# Reading a nanobody interface on a thiamine biosynthesis protein

The target is a thiamine biosynthesis protein from the red alga Porphyridium, and the binder is a nanobody. Residues are counted sequentially along each chain.

Target sequence: METKSYIFDNRIRIKLNGEFFSCSTNFSIANLIDYLDFQSEKVILEHNSKLVHSNEFHQSFLKDGDNVEIVTIVGGG

Starting nanobody, the first reference: QVQLVETGGGLVQPGGSLRLSCTASGFTFSNHIMTWYRQAPGKQRELVAVISSSGGFTNYTDSVRGRFTISRDNTKNMVYLQMNSLKPEDTAVYYCNVNKSSSWGQGTQVTVSS

Folding the sequences together gives this model.
């Protein structure tokens, strides 16, 4: 999977739930959630084993070699 | 390699309680989100509960909220599911999992007889 970069920096590679994911150097966790088409309020997310709350997603940026874990909880309502 | 062993299942009457345990090995347990899933006959495996790596954040599917409690002990590499007010619709094989792995344990059967 690739996302076009709109900056002049190199691309990075992270592990997302144990699998490689390539993105731009300015890619935020909010960008990742949007790419995966998840609802921010329905996920639990850890960035390098630290919980990231949904109100922090826009301020949290991925770096080469990062690990991200995402779990979606599907509720009845 | 990841190994997950679920225990604590059994036969229980409606309204009863069970405590499930999961012993994990083959990875740095304290660094990962842990989950409980269940699968009833003829149904898809569904997520039941999730707990953050530190244990400070939990969430549940709506059908078990208020009745089930997920917890973990990072010193013992264990995750637990306390199940209270059990209903016949909770009958399933229960599995723990770490979200980076496609490996599953054998699960533990929970049967709530009506």
């Amino acid at each position: 999977m690739e996302t076009k970069s709109y900056i002049f920096d190199n691309r990075i590679r992270i592990k997302l739930n144990g699998e490689f994911f390539s993105c731009s150097t300015n890619f935020s966790i909010a960008n990742l959630i949007d790419y995966l088409d998840f609802q921010s309020e329905k996920v639990i997310l850890e960035h390098n084993s630290k919980l990231v709350h949904s109100n922090e997603f826009h301020q949290s940026f991925l770096k080469d070699g990062d690990n991200v874990e995402i779990v979606t909880i599907v509720g009845g309502g | 390699q990841v190994q997950l062993v679920e225990t604590g299942g059994g036969l229980v009457q409606p309204g009863g309680s069970l405590r499930l345990s999961c012993t994990a090995s083959g990875f740095t347990f304290s660094n990962h989100i842990m989950t409980w899933y269940r699968q009833a006959p003829g149904k898809q495996r569904e997520l039941v509960a999730v707990i953050s790596s530190s244990g400070g954040f939990t969430n549940y599917t709506d059908s078990v909220r208020g009745r089930f409690t997920i917890s973990r002990d990072n010193t013992k590499n264990m995750v637990y599911l306390q199940m209270n007010s059990l209903k016949p619709e909770d009958t399933a094989v229960y599995y723990c999992n770490v979200n980076k792995s496609s490996s599953w344990g054998q699960g533990t059967q929970v049967t709530v007889s009506s």

All structures here are models, and whether a substitution strengthened, weakened or left binding unchanged was computed, not measured.

## CDR3 beside Asn17

The first candidate carried N99G, in CDR3, and was predicted to leave binding about the same, so the reference did not change. The binder's Asn99 had hydrogen-bonded to the target's Asn17 and rested against Glu69 and Val71. Gly99 kept only a faint contact with Asn17. The binder's Thr61 also lost its hydrogen bond to the backbone of Val74, while its Leu47 gained contact with Val71. Asn99's contacts were probably worth little overall, or were offset by that gain.

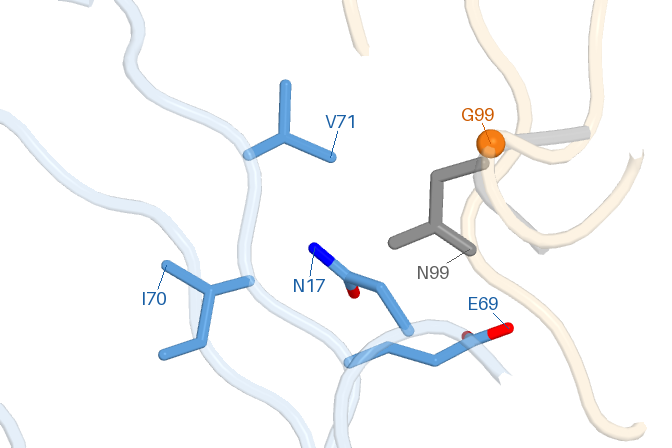
N99G beside the target's Asn17, Glu69, Ile70 and Val71, with the old side chain gray, the new one orange and the target's residues blue. Dashes in these pictures mark polar contacts in a single prediction; the description keeps to bonds found in a majority of the models.

## CDR1 against the strands

I33R/F57Y was next, pairing a CDR1 substitution with one in CDR2. It was predicted to destabilize the complex severely and was dropped. In the reference, Ile33 sat against the target's Ile44, Glu46, Glu69 and Val71, and its backbone hydrogen-bonded to Glu69. Phe57 covered Ile44 and Leu51. The variant could not be placed reliably, so its new contacts are unknown. A likely problem is Arg33, whose charge suits the nonpolar Ile44 and Val71 poorly, but the pair leaves Tyr57's share open.

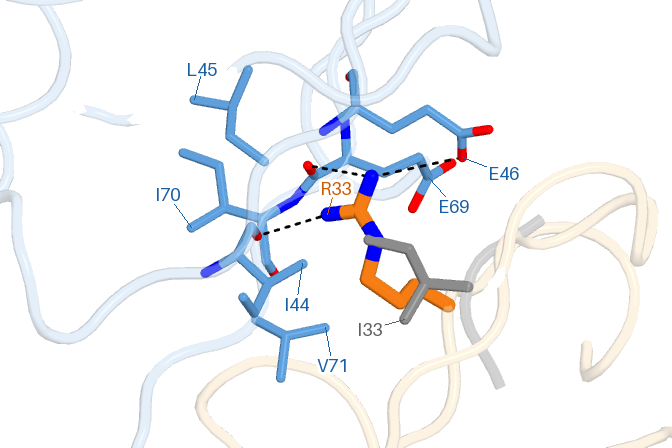
I33R in CDR1, with the target's Ile44, Leu45, Glu46, Glu69, Ile70 and Val71.

T35I/S52N combined a CDR1 and a CDR2 substitution, and the computed binding hardly moved; the reference stood. Ile35 kept Thr35's contact with Val71. Asn52 formed a hydrogen bond to Glu46, where Ser52 had made only slight contact with Ile44 and Glu46. Asp62 of the binder lost its contact with Gly76. The new hydrogen bond brought no visible net benefit, perhaps because Ser53 already bonded to Glu46.

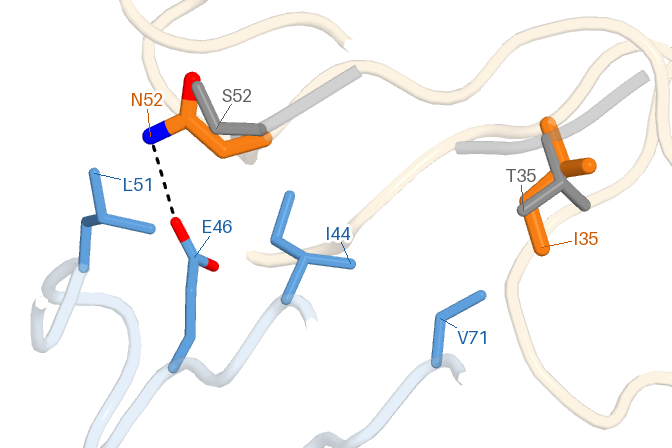
T35I and S52N, with the target's Ile44, Glu46, Leu51 and Val71.

H32N/I33N changed two neighbors in CDR1 and was predicted to impair binding drastically, so neither substitution was kept. His32 had hydrogen-bonded to Glu69 and lain against it, next to Ile33 with its strand contacts. No trustworthy model of the variant emerged. Polar Asn33 probably suits the nonpolar Ile44 and Val71 less well than Ile33 did, though the effects of the two substitutions can't be separated.

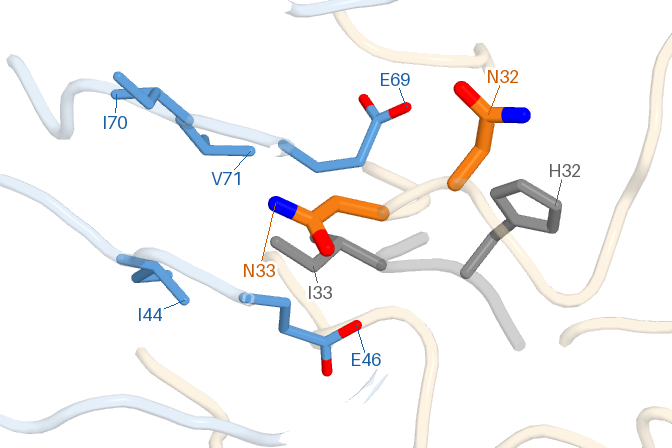
H32N and I33N, with the target's Ile44, Glu46, Glu69, Ile70 and Val71.

## CDR2 along Ile44, Glu46 and Ser49

S52H/N99A was predicted to destabilize the complex severely, and the reference held. His52 gained contact with Ile44 and Leu51, while Ala99 gave up the hydrogen bond to Asn17 and the contact with Val71, keeping only Glu69. Since N99G had been nearly neutral alone, suspicion falls on His52, but no candidate tested it by itself. Its added contacts do not explain the loss.

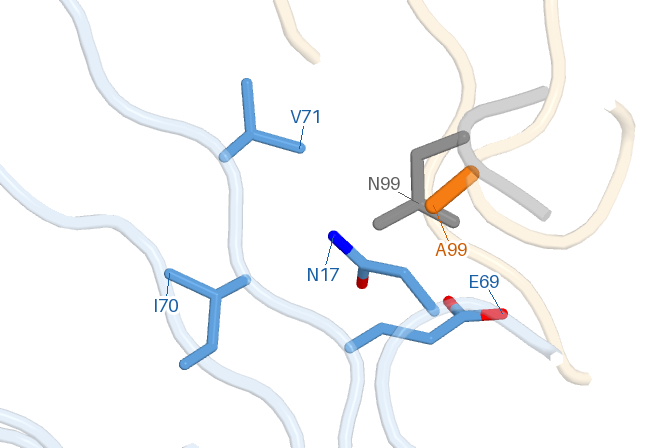
N99A in CDR3, with the target's Asn17, Glu69, Ile70 and Val71.

V50F/S53N placed both substitutions in CDR2 and was expected to bind far less well than the reference, which stayed in place. Val50 had filled space beside Ile44, Val71 and Ile73. Ser53 was busier: its backbone and side chain both hydrogen-bonded to Glu46, and its side chain also reached the backbone of Ser49. The modelled pose of the variant was unreliable. Both new side chains are larger than the old ones, so crowding is a plausible cause.

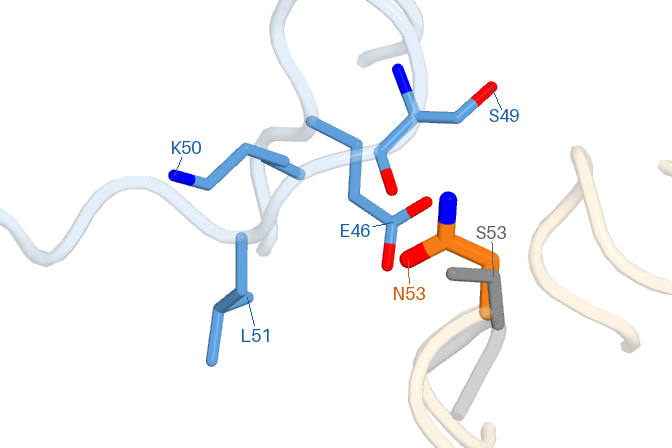
S53N laid onto the earlier design's pose, with the target's Glu46, Ser49, Lys50 and Leu51.

I33L/S53D joined a mild CDR1 substitution to a charged one in CDR2. Binding was predicted to suffer heavily, and both were discarded. Leu33 stayed nonpolar, whereas Asp53 put a negative charge where Ser53 had bonded to the negatively charged Glu46. Repulsion there is a reasonable inference, but the variant had no dependable pose to confirm it.

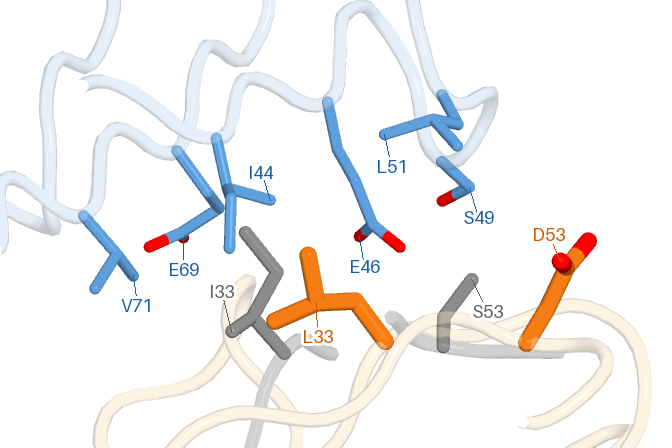
I33L and S53D, with the target's Ile44, Glu46, Ser49, Leu51, Glu69 and Val71.

N31G/S52Y was likewise predicted to destabilize the complex by a wide margin, leaving the reference unchanged. Asn31, in CDR1, had touched Ser49 and hydrogen-bonded to it through its backbone; Ser52 had made only light contact with the target. Tyr52 is much bulkier than Ser52 and may have been hard to fit, but the model gave no clear pose, and Gly31 could share the blame.

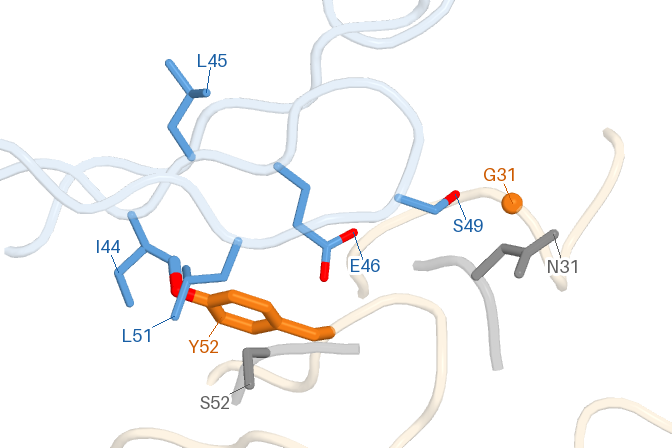
N31G and S52Y, with the target's Ile44, Leu45, Glu46, Ser49 and Leu51.

S53F/F57Y, both in CDR2, was predicted to impair binding severely and went no further. Phe53 cannot make the side-chain hydrogen bonds that Ser53 gave to Glu46 and the Ser49 backbone, and it is far larger. That probably mattered, although Tyr57 changed at the same time and the variant's contacts could not be modelled with confidence.

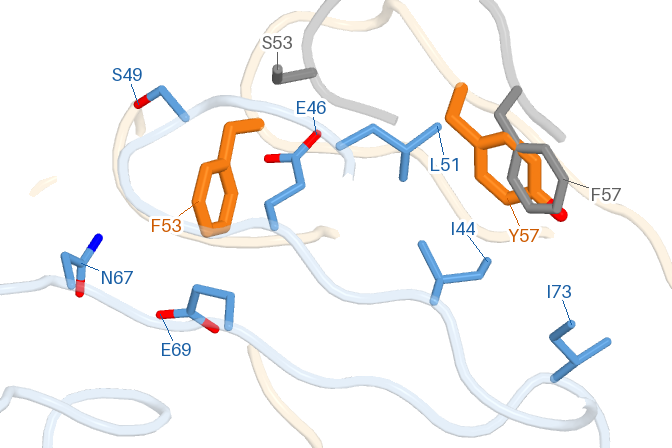
S53F and F57Y, with the target's Ile44, Glu46, Ser49, Leu51, Asn67, Glu69 and Ile73.

## CDR1 at Glu69 and Ser49

H32T, a lone substitution, was predicted to weaken binding, plainly but less drastically than the pairs just described; His32 stayed. His32 had hydrogen-bonded to the target's Glu69 and rested against it, while the smaller Thr32 made only marginal contact. Asp62 also lost its contact with Gly76. The lost hydrogen bond is the likeliest cause.

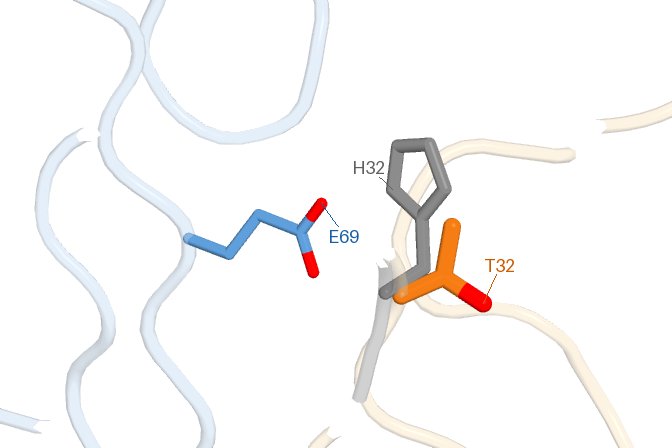
H32T in CDR1, with the target's Glu69.

N31H/S53V was predicted to destabilize the complex severely, and the reference remained. Both positions meet the target around Ser49. Val53 has no polar group to replace the side-chain hydrogen bonds of Ser53, which may explain much of the loss. His31's part is unclear, as the variant's pose was not reliable.

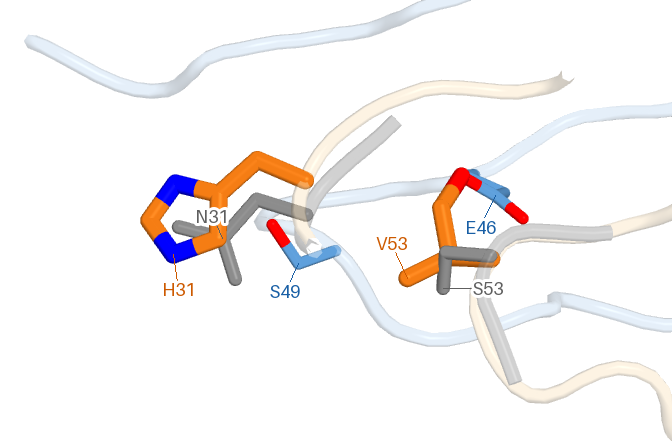
N31H and S53V, with the target's Glu46 and Ser49.

## CDR3 near Gly18

K100I, made alone, was predicted to improve binding and became the new reference. Lys100 had only grazed the target's Asn17; Ile100 settled against Gly18. The neighboring Asn99 shifted too, gaining contact with Asn17 and losing Val71, and Asp62 let go of Gly75. A nonpolar side chain probably suits this contact better than a charged lysine.

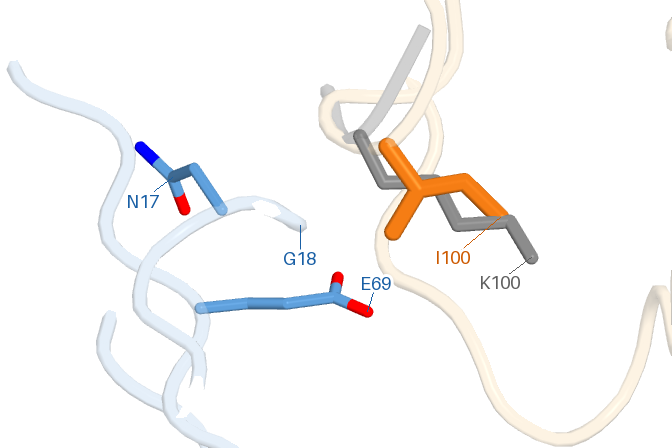
K100I in CDR3, with the target's Asn17, Gly18 and Glu69.

## Strand and loop contacts from CDR1 to CDR3

T35A/S53K, built on the Ile100 reference, was predicted to impair binding severely, so Thr35 and Ser53 were retained. Ala35 is smaller than Thr35, which touched Val71. Lys53 is much longer than Ser53 and, despite a charge opposite to Glu46's, brought no predicted benefit. Size may therefore matter more than charge at position 53, but the pair does not isolate it, and the pose was uncertain.

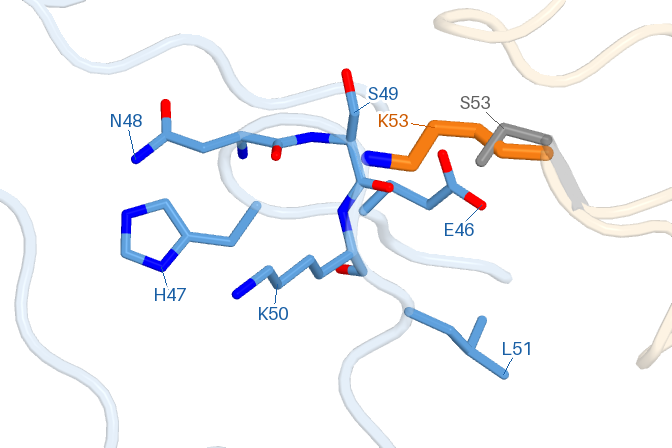
S53K laid onto the earlier design's pose, with the target's Glu46, His47, Asn48, Ser49, Lys50 and Leu51.

N31D/I33F, both in CDR1, was predicted to destabilize the complex severely and was set aside. Phe33 is nonpolar like Ile33 but bulkier, so the space beside Glu46, Glu69 and Val71 may be too tight for it. Asp31 changed alongside it, and no confident model shows which did the harm.

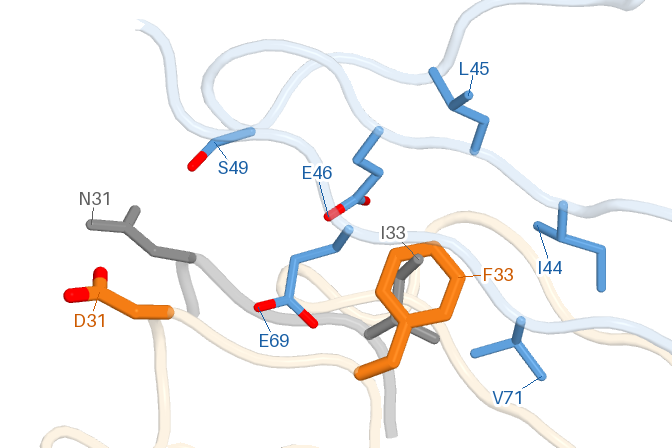
N31D and I33F, with the target's Ile44, Leu45, Glu46, Ser49, Glu69 and Val71.

F57L/I100R was also predicted to bind far more weakly, and the reference kept Phe57 and Ile100. Leu57 still touched Ile44 and Leu51. Arg100 left Gly18 for Asn17, and Ser53 lost its hydrogen bond to the Ser49 backbone. Losing the aromatic ring at 57 may have cost something, but these contacts alone do not account for so large a drop.

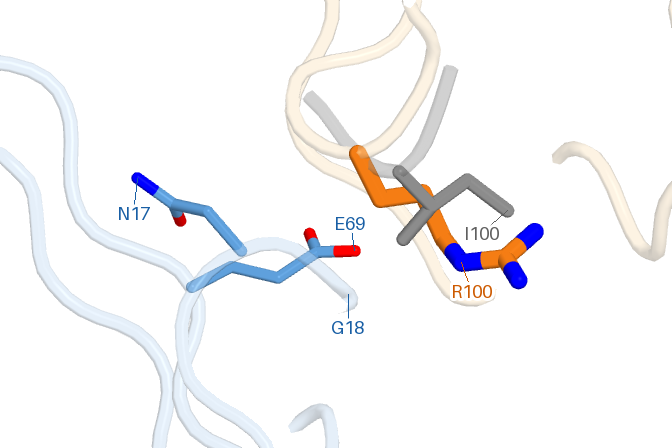
I100R in CDR3, with the target's Asn17, Gly18 and Glu69.

## CDR2 over Ile44, Leu51 and Ile73

F57Y/N59H was predicted to stabilize the complex, and both substitutions were carried forward. Tyr57 kept Phe57's contacts with Ile44 and Leu51. His59 touched Ile44 as well as Ile73, where Asn59 had reached only Ile73. In exchange, Ile33 lost Ile44, and Val50 lost Val71 and Ile73. The broader contact of the aromatic His59 may have helped, though the gain belongs to the pair.

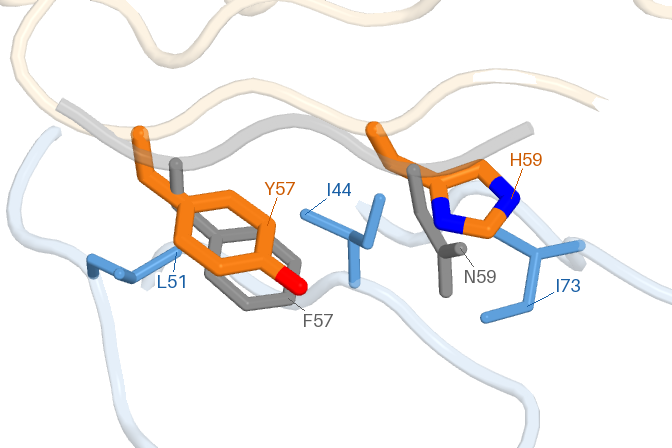
F57Y and N59H, with the target's Ile44, Leu51 and Ile73.

## CDR1 and CDR3 at the loops

N31R/N99P was predicted to improve binding again and became the reference. Arg31 kept the hydrogen bond to Ser49, which comes from the backbone. Pro99 gave up Asn99's hydrogen bond to the backbone of Ile70 but touched Glu69 as well as Asn17, and Ile100 now reached Asn17 too. The extra CDR3 contacts may have outweighed the lost bond; Arg31's own contribution is not separable.

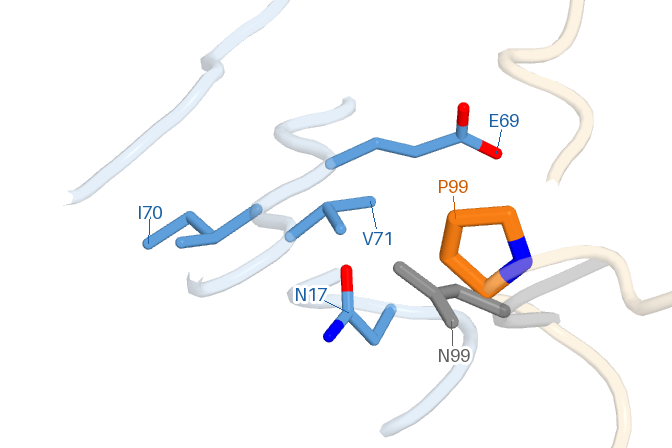
N99P in CDR3, with the target's Asn17, Glu69, Ile70 and Val71.

## The final design

The last reference is the best design overall, carrying N31R, F57Y, N59H, N99P and K100I. Together they are predicted to improve binding greatly over the starting nanobody.

Final nanobody: QVQLVETGGGLVQPGGSLRLSCTASGFTFSRHIMTWYRQAPGKQRELVAVISSSGGYTHYTDSVRGRFTISRDNTKNMVYLQMNSLKPEDTAVYYCNVPISSSWGQGTQVTVSS

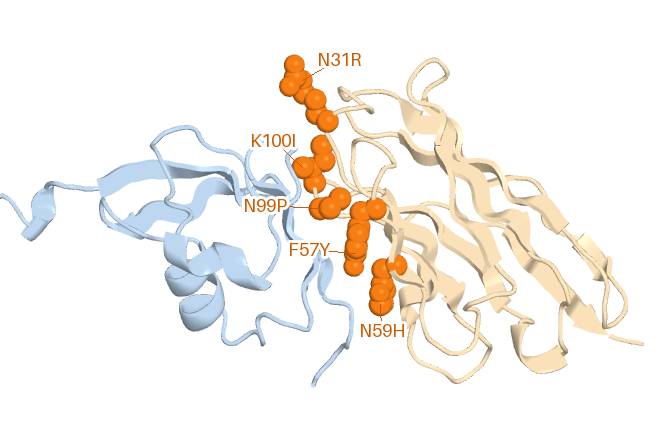
The whole final complex, with the target pale blue, the binder pale orange and the side chains that differ from the start as orange spheres.

## What this target wants from a binder

The predictions favor leaving the center of this interface alone. Position 53 wants a small, polar serine facing Glu46 and Ser49: Asn, Asp, Phe, Val and Lys all appeared in severely weakened pairs. Position 33 favors isoleucine beside Glu46, Glu69 and Val71, since Arg, Asn, Leu and Phe fared as badly, again always in pairs. Position 32 favors histidine for Glu69, with H32T as direct evidence.

Around that core, position 57 favors an aromatic side chain over Ile44 and Leu51, and tyrosine is acceptable there. Histidine at 59 is promising beside Ile44 and Ile73. Position 100 favors nonpolar isoleucine near Asn17 and Gly18 over lysine, the clearest single gain. Position 99 is more forgiving: glycine was neutral, and proline came with a gain.

Other positions are less settled. Arginine at 31 is compatible with a better design, while Gly, His and Asp were seen only in failing pairs. Position 35 tolerates isoleucine, and position 52 tolerates asparagine, but His52 and Tyr52 are best avoided until tested alone. The same caution applies to Phe50.